Scientist: The target is PaREP15, a coiled-coil protein from Pyrobaculum.

Target sequence: MSELVKRVESAVRTLAVETLNKFEKKKKVDSIQELIILATYLNMQKLDEVKNDLDNVMRAFQRLDALIDVVKELKKTIESLQAAQTGDVAKLLAEINSKLDRILDKLNIYSVESL

Starting minibinder: SSERLREFKREAFRFAEENKGDPAKVLSVVLQAFAEELRRNPDFSLEDIEEFFSFLHALALELKRAQ

Predicted structure:
């Protein structure tokens, strides 16, 4: 977002706050211009809320992707342990790795990469 | 829930020290115990769950070194 746009946005927010303060004192809107300014301010506040909600959703997906990566690294380490083992121990490690595969399948349903 | 996770990790580490000759048992028991904790306490965040799997990975690395 350009610096000019940021300066215009700041000016609009300042004007809206001034108009809101006037409204709070007078309990009325003096003109259609004041009504438009207040409506613009409320829309800007609503857009800020949506942006924050979107940021929270994006952070949750980033955490999910990080979790998927950690489970994949755990699987690699268990495979290395399994390669050094035989018999019942190797079978149990393979069973643990299968459980991790099922966890990854469930996590991938919600992953951004699956969109 | 962060304090519950710290307590869980402490107990899991103690169990791992007691059973470090059996890496499959350690990993299986700790994973199953955490799954049960998740069922009882839905307050764990995704961050808590990520931290748990990071801990389990670190534990698996230590068990690998002990081979």
């Amino acid at each position: 977002m350009s610096e000019l746009v940021k300066r215009v946005e700041s000016a609009v927010r300042t004007l809206a706050v001034e108009t809101l303060n006037k409204f709070e004192k007078k309990k009325k809107v003096d003109s259609i211009q004041e009504l438009i300014i207040l409506a613009t301010y409320l829309n800007m506040q609503k857009l800020d809320e949506v942006k924050n909600d979107l940021d929270n959703v994006m952070r949750a997906f980033q955490r999910l992707d990080a979790l998927i990566d950690v489970v994949k690294e755990l699987k690699k380490t268990i495979e290395s342990l399994q390669a050094a083992q035989t018999g019942d121990v190797a079978k149990l490690l393979a069973e643990i790795n299968s459980k991790l595969d099922r966890i990854l399948d469930k996590l991938n349903i919600y992953s951004v990469e699956s969109l | 829930s962060s304090e519950r996770l710290r307590e869980f990790k402490r107990e899991a580490f103690r169990f791992a020290e007691e059973n470090k000759g059996d890496p499959a048992k350690v990993l299986s028991v700790v994973l199953q115990a955490f799954a049960e904790e998740l069922r009882r306490n839905p307050d764990f965040s995704l961050e808590d769950i990520e931290e748990f799997f990071s801990f389990l990975h670190a534990l698996a690395l230590e068990l690998k070194r002990a081979q």

Colleague: All structures and binding outcomes here are computer predictions, not measurements.

Scientist: With the starting binder as the template, the first design puts leucine in place of Ala24. That alanine, in the binder's second helix, rests against the target's Leu92 and Leu93. What happens?

Colleague: The swap is predicted to diminish binding, and the design has no reliable placement on the target. Leucine suits those greasy neighbours chemically, so size is the likelier problem: there may be room for little more than a methyl group. Ala24 stays.

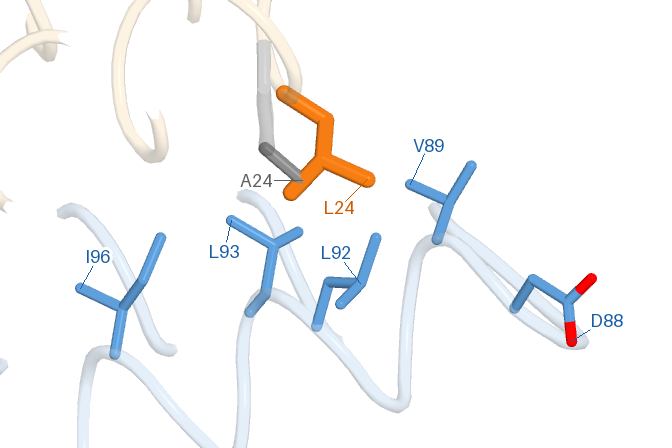
Leucine in place of Ala24 near the target's Leu92 and Leu93, with the old side chain gray, the new one orange and target residues blue. These views use one predicted model apiece and draw its polar contacts as dashes; the text goes by what most predictions agree on, which may be fewer bonds.

Scientist: What about valine in place of Leu46, in the binder's third helix? The leucine only grazes the target's Ala60, Arg63 and Leu67.

Colleague: Predicted binding drops, with no clear bound arrangement. Such light contacts hardly explain that. Valine is shorter and less comfortable in a helix, so it may unsettle this end of the third helix. The template keeps its leucine.

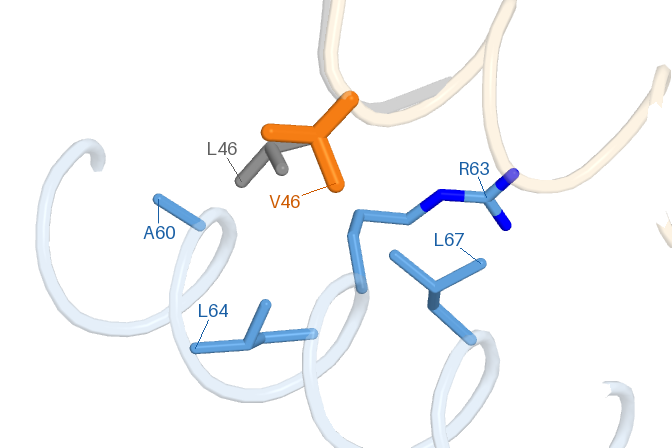
Valine in place of Leu46, with the target's Ala60, Arg63, Leu64 and Leu67.

Scientist: Toward the other end of that helix, the binder's Leu63 just brushes the target's Leu81. How does tyrosine in its place fare?

Colleague: It is predicted to boost binding. The tyrosine settles against Leu81, and the binder's His57 gains packing with the target's Thr77. The longer, broader ring probably covers a hydrophobic surface that leucine could scarcely reach. This design becomes the template.

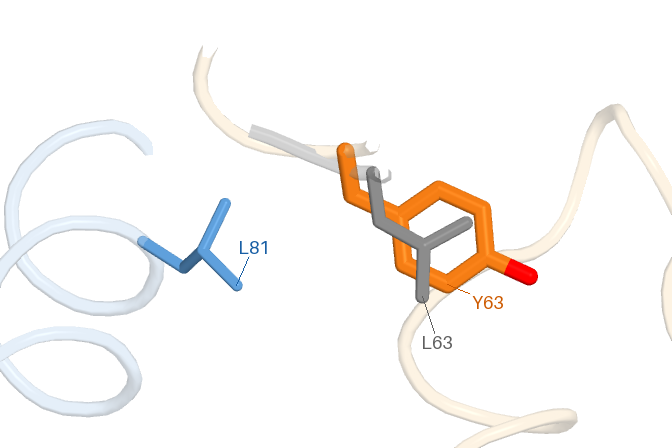
Tyrosine in place of Leu63, beside the target's Leu81.

Scientist: Next door, the binder's Lys64 lies against the target's Ser80 and Leu81. Suppose we have leucine in place of Lys64?

Colleague: That is predicted to diminish binding sharply, and no convincing complex emerges. Lysine can lay its long carbon chain along a leucine while holding its charged tip near a serine or in water. A shorter, wholly greasy side chain presumably cannot serve both purposes, so Lys64 remains.

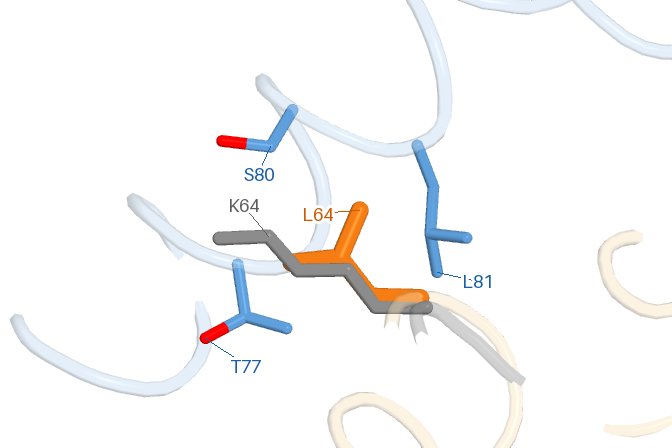
Leucine in place of Lys64, with the target's Thr77, Ser80 and Leu81.

Scientist: Back in the second helix, the binder's Leu31 leans on the target's Lys99. What does valine in its place do?

Colleague: Predicted binding falls steeply, and where the binder sits becomes uncertain. Leucine can pack along the carbon stem of a lysine. Valine may fall short of it, and branching right beside the backbone could also strain the helix. The swap is dropped.

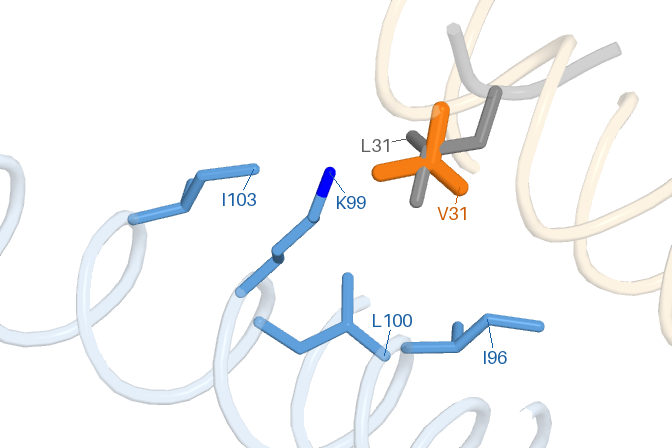
Valine in place of Leu31, with the target's Ile96, Lys99, Leu100 and Ile103.

Scientist: And glycine in place of the binder's Ala60? That alanine is in the third helix, against the target's Thr77.

Colleague: The prediction is much diminished binding, without a dependable docked structure. Glycine removes the methyl group and makes the backbone more flexible, so the likely cost is both a small gap and a less stable helix. Ala60 is retained.

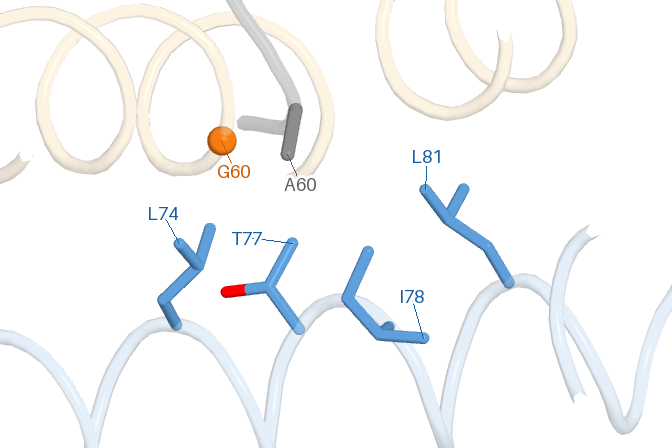
Glycine in place of Ala60, with the target's Leu74, Thr77, Ile78 and Leu81.

Scientist: The binder's Phe53, also in the third helix, nestles among the target's Leu67, Val71, Leu74 and Ile103. What comes of threonine in its place?

Colleague: A large loss of predicted binding, and no trustworthy fit. The phenyl ring spans hydrophobic residues far apart in the target's sequence. Small, partly polar threonine would probably leave much of that space empty. The template holds on to Phe53.

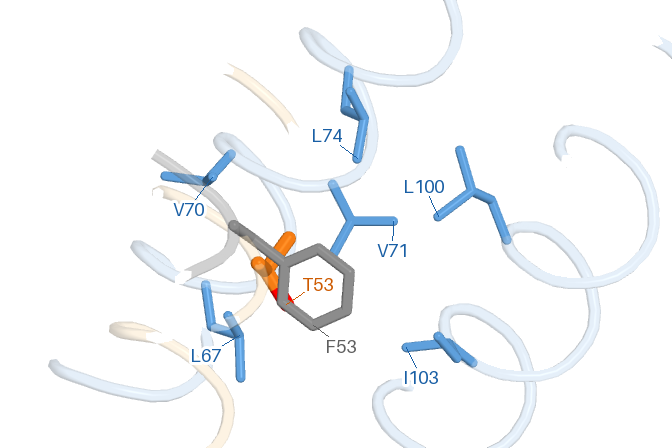
Threonine in place of Phe53, with the target's Leu67, Val71, Leu74 and Ile103.

Scientist: A turn further on, the binder's His57 contacts the target's Glu73, Leu74 and Thr77, and hydrogen-bonds to that threonine. How about phenylalanine in place of His57?

Colleague: It is predicted to diminish binding greatly, leaving the binder's position unresolved. Phenylalanine offers a ring but has no nitrogen for the hydrogen bond, which suggests that this partly polar spot needs more than bulk. His57 stays.

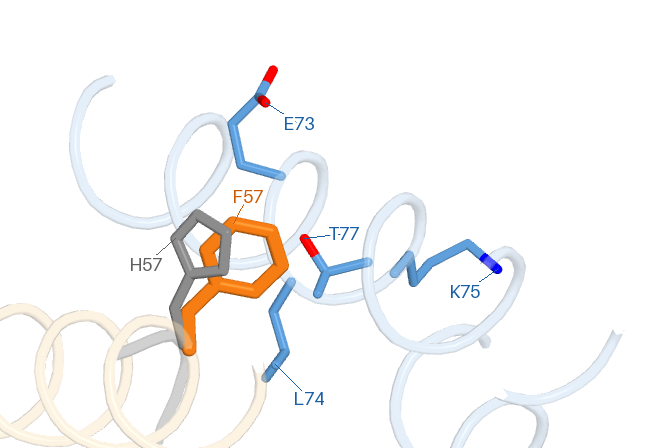
Phenylalanine in place of His57, laid onto the earlier design's pose, with the target's Glu73, Leu74 and Thr77.

Scientist: Now take proline in place of Leu27, in the binder's second helix. The leucine makes only glancing contact with the target's Ile78, Leu81, Leu93 and Ile96.

Colleague: Binding is predicted to suffer badly, and no credible complex forms. Proline lacks the backbone hydrogen that a helix relies on and tends to kink it. Distortion of the binder seems a likelier cause than losing those faint contacts. Leu27 is kept.

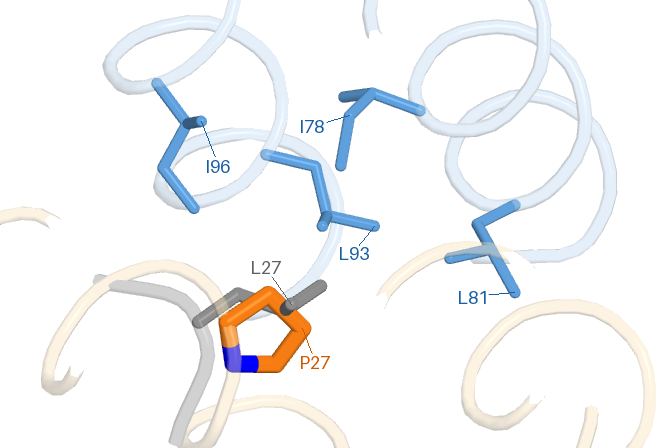
Proline in place of Leu27, laid onto the earlier design's pose, with the target's Ile78, Leu81, Leu93 and Ile96.

Scientist: What of serine in place of the binder's His57, whose ring meets the target's Glu73 and Leu74 and bonds to Thr77?

Colleague: Predicted binding is far weaker, with no settled position on the target. Serine can form hydrogen bonds, but it is probably too short to make this one or to replace the ring's packing. Alongside the phenylalanine result, that points to a need for both size and polarity. The template is unchanged.

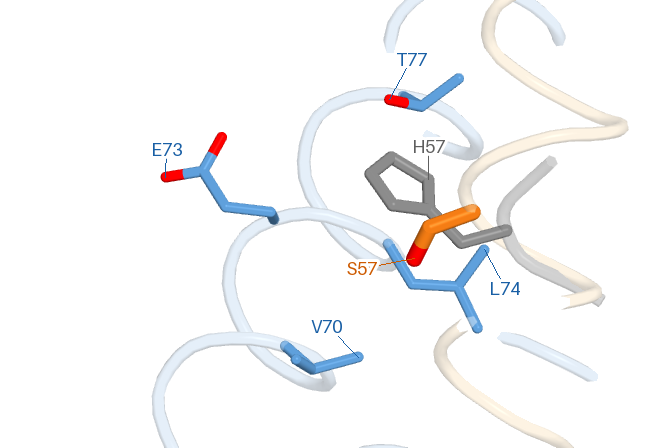
Serine in place of His57, with the target's Val70, Glu73, Leu74 and Thr77.

Scientist: The template's Tyr63 rests on the target's Leu81. What if threonine takes its place?

Colleague: That is predicted to diminish binding severely, and the docking becomes unreliable. Leucine here makes slight contact, tyrosine makes fuller contact, and threonine is the shortest of them. Reach and broad surface seem to matter more than having a hydroxyl group. Tyr63 carries on.

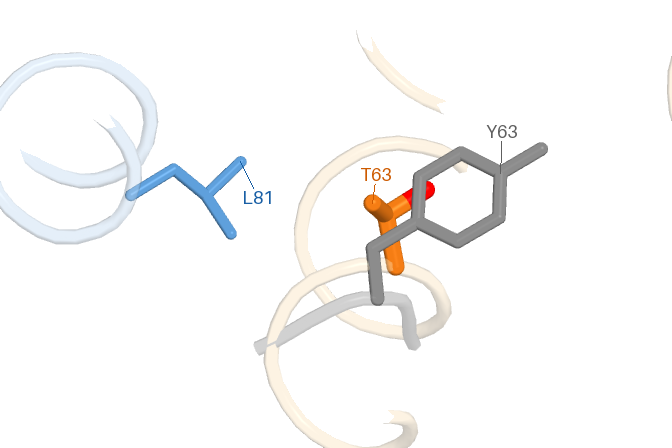
Threonine in place of Tyr63, beside the target's Leu81.

Scientist: The binder's Ser54, in the third helix, hardly reaches the target's Val70. What is the outcome with arginine in place of Ser54?

Colleague: A large predicted boost to binding. Arginine packs against Val70, probably using the carbon portion of its long side chain, and it also favors a helix more than serine does. Some packing is lost elsewhere: the binder's Ala24 with the target's Leu92, its Glu50 with the target's Ala66, and its Ala60 with the target's Thr77. The contacts therefore only partly explain so large a gain. This is the new template, with Arg54 and Tyr63.

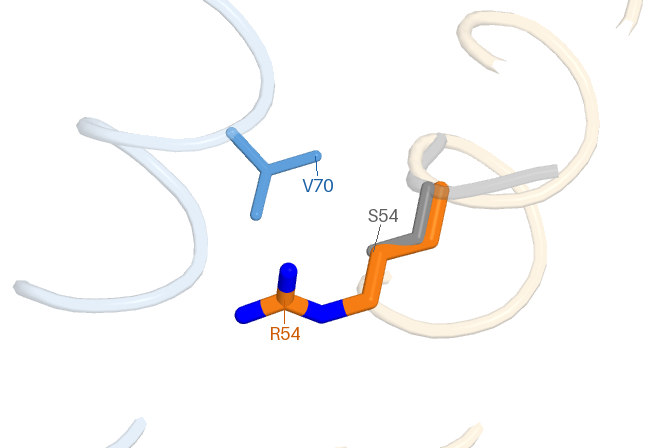
Arginine in place of Ser54, beside the target's Val70.

Scientist: In this template, the binder's His57 still touches the target's Glu73, Leu74 and Thr77, with the hydrogen bond intact. How does valine in its place do?

Colleague: It is predicted to diminish binding markedly, and no firm binding arrangement appears. Valine has neither a ring nor a polar group. All three replacements fit the idea that histidine's value lies in supplying both, and it remains in the template.

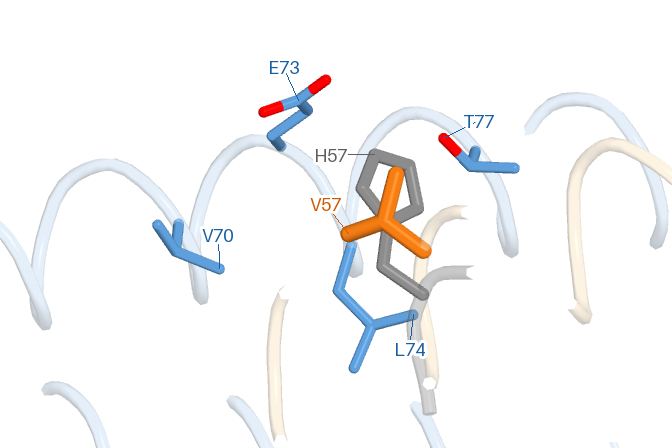
Valine in place of His57, with the target's Val70, Glu73, Leu74 and Thr77.

Scientist: The binder's Lys64 now hydrogen-bonds to the target's Ser80 and lies along Leu81. What about asparagine in place of Lys64?

Colleague: Predicted binding is greatly diminished, even though asparagine keeps both interactions. Elsewhere, the binder's Gln32 loses a hydrogen bond to the target's Lys99, and its Leu46 comes away from the target's Arg63. Meanwhile the binder's Ala24 regains the target's Leu92, and its Ala60 and Leu61 pack against the target's Thr77. That mixed picture gives no clear explanation. Since leucine also fares poorly, lysine's length or charge may be what counts. Lys64 stays.

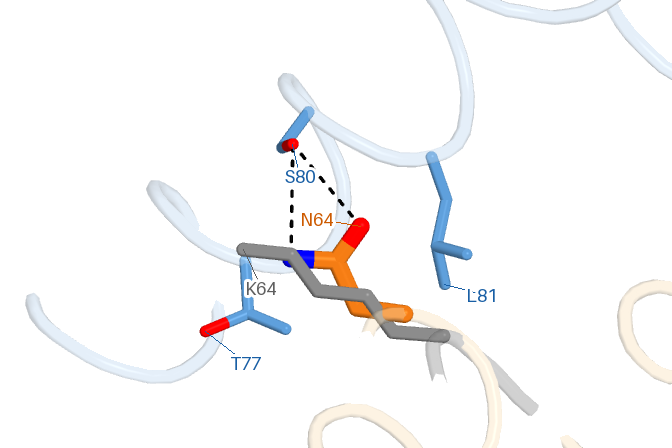
Asparagine in place of Lys64, with the target's Thr77, Ser80 and Leu81.

Scientist: The binder's Leu56 sits in the third helix against the target's Leu74. What follows from tyrosine in its place?

Colleague: Predicted binding is about the same. Tyrosine also packs against Leu74, and the binder's Leu61 picks up the target's Thr77. However, the binder's Ala24 and Ser28 lose their packing with the target's Leu93 and Ile96, respectively. The ring seems to be accommodated by a small shift that trades some contacts for others. The template keeps Leu56.

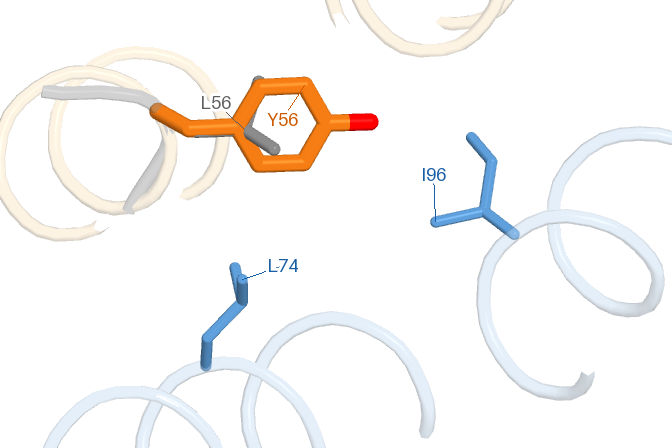
Tyrosine in place of Leu56, with the target's Leu74 and Ile96.

Scientist: In the current template, the binder's Ala60 only skims the target's Leu74, Thr77, Ile78 and Leu81. What does glycine in place of Ala60 do in this setting?

Colleague: Again it is predicted to diminish binding strongly. Glycine has only faint contact with Thr77 and Leu81, while the binder's His57 stops packing against Thr77 and its Lys64 against Leu81. Those losses on either side suggest that alanine steadies this stretch of helix, even when it touches little itself. The swap is not kept.

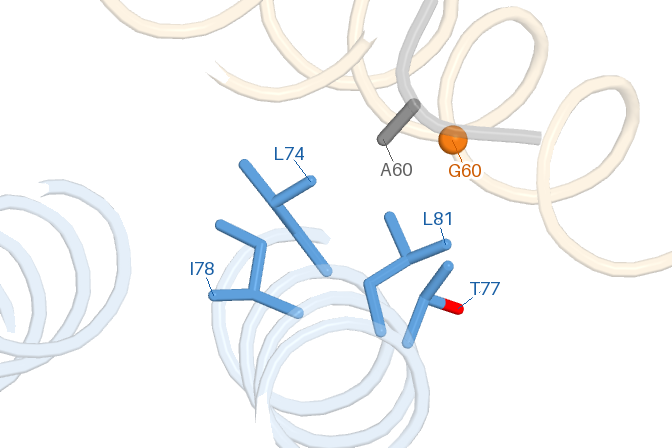
Glycine in place of Ala60 in the template carrying Arg54, with the target's Leu74, Thr77, Ile78 and Leu81.

Scientist: Which design comes out best overall?

Colleague: The one with arginine in place of Ser54 and tyrosine in place of Leu63. It is predicted to bind far better than the starting binder, and its interface is modelled with confidence.

Final sequence: SSERLREFKREAFRFAEENKGDPAKVLSVVLQAFAEELRRNPDFSLEDIEEFFRFLHALALEYKRAQ

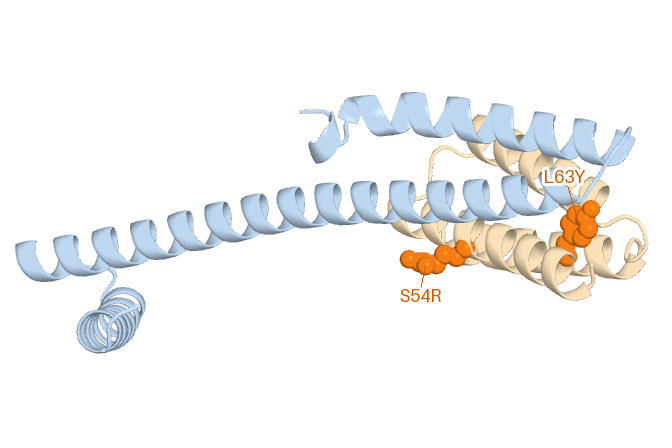
The whole final complex, with the target pale blue, the binder pale orange and the side chains that differ from the start shown as orange spheres.

Scientist: So what does this target want from a binder?

Colleague: The predictions favor hydrophobic packing along the target's helices, with polar groups at particular spots. The binder's third helix carries most of it. Phe53 supplies a large ring for the target's Leu67, Val71, Leu74 and Ile103, with Ile49 and Leu56 packing alongside, and tyrosine is tolerated at 56. The binder's His57 combines packing with a hydrogen bond to the target's Thr77, and its long, charged Lys64 serves the target's Ser80 and Leu81. The binder's Glu50 forms a salt bridge with the target's Arg63, though no swap tests it.

Both gains come from giving more reach to a residue that scarcely meets the target: arginine at binder position 54 for the target's Val70, and tyrosine at 63 for its Leu81. On the binder's second helix, the predictions favor a small alanine at 24 beside the target's Leu93, and leucine at 31 against its Lys99. They argue against added bulk at 24, shorter side chains at 31, 46, 53, 63 and 64, replacements for His57 that lack its ring or its polarity, and helix-weakening residues such as proline at 27 or glycine at 60.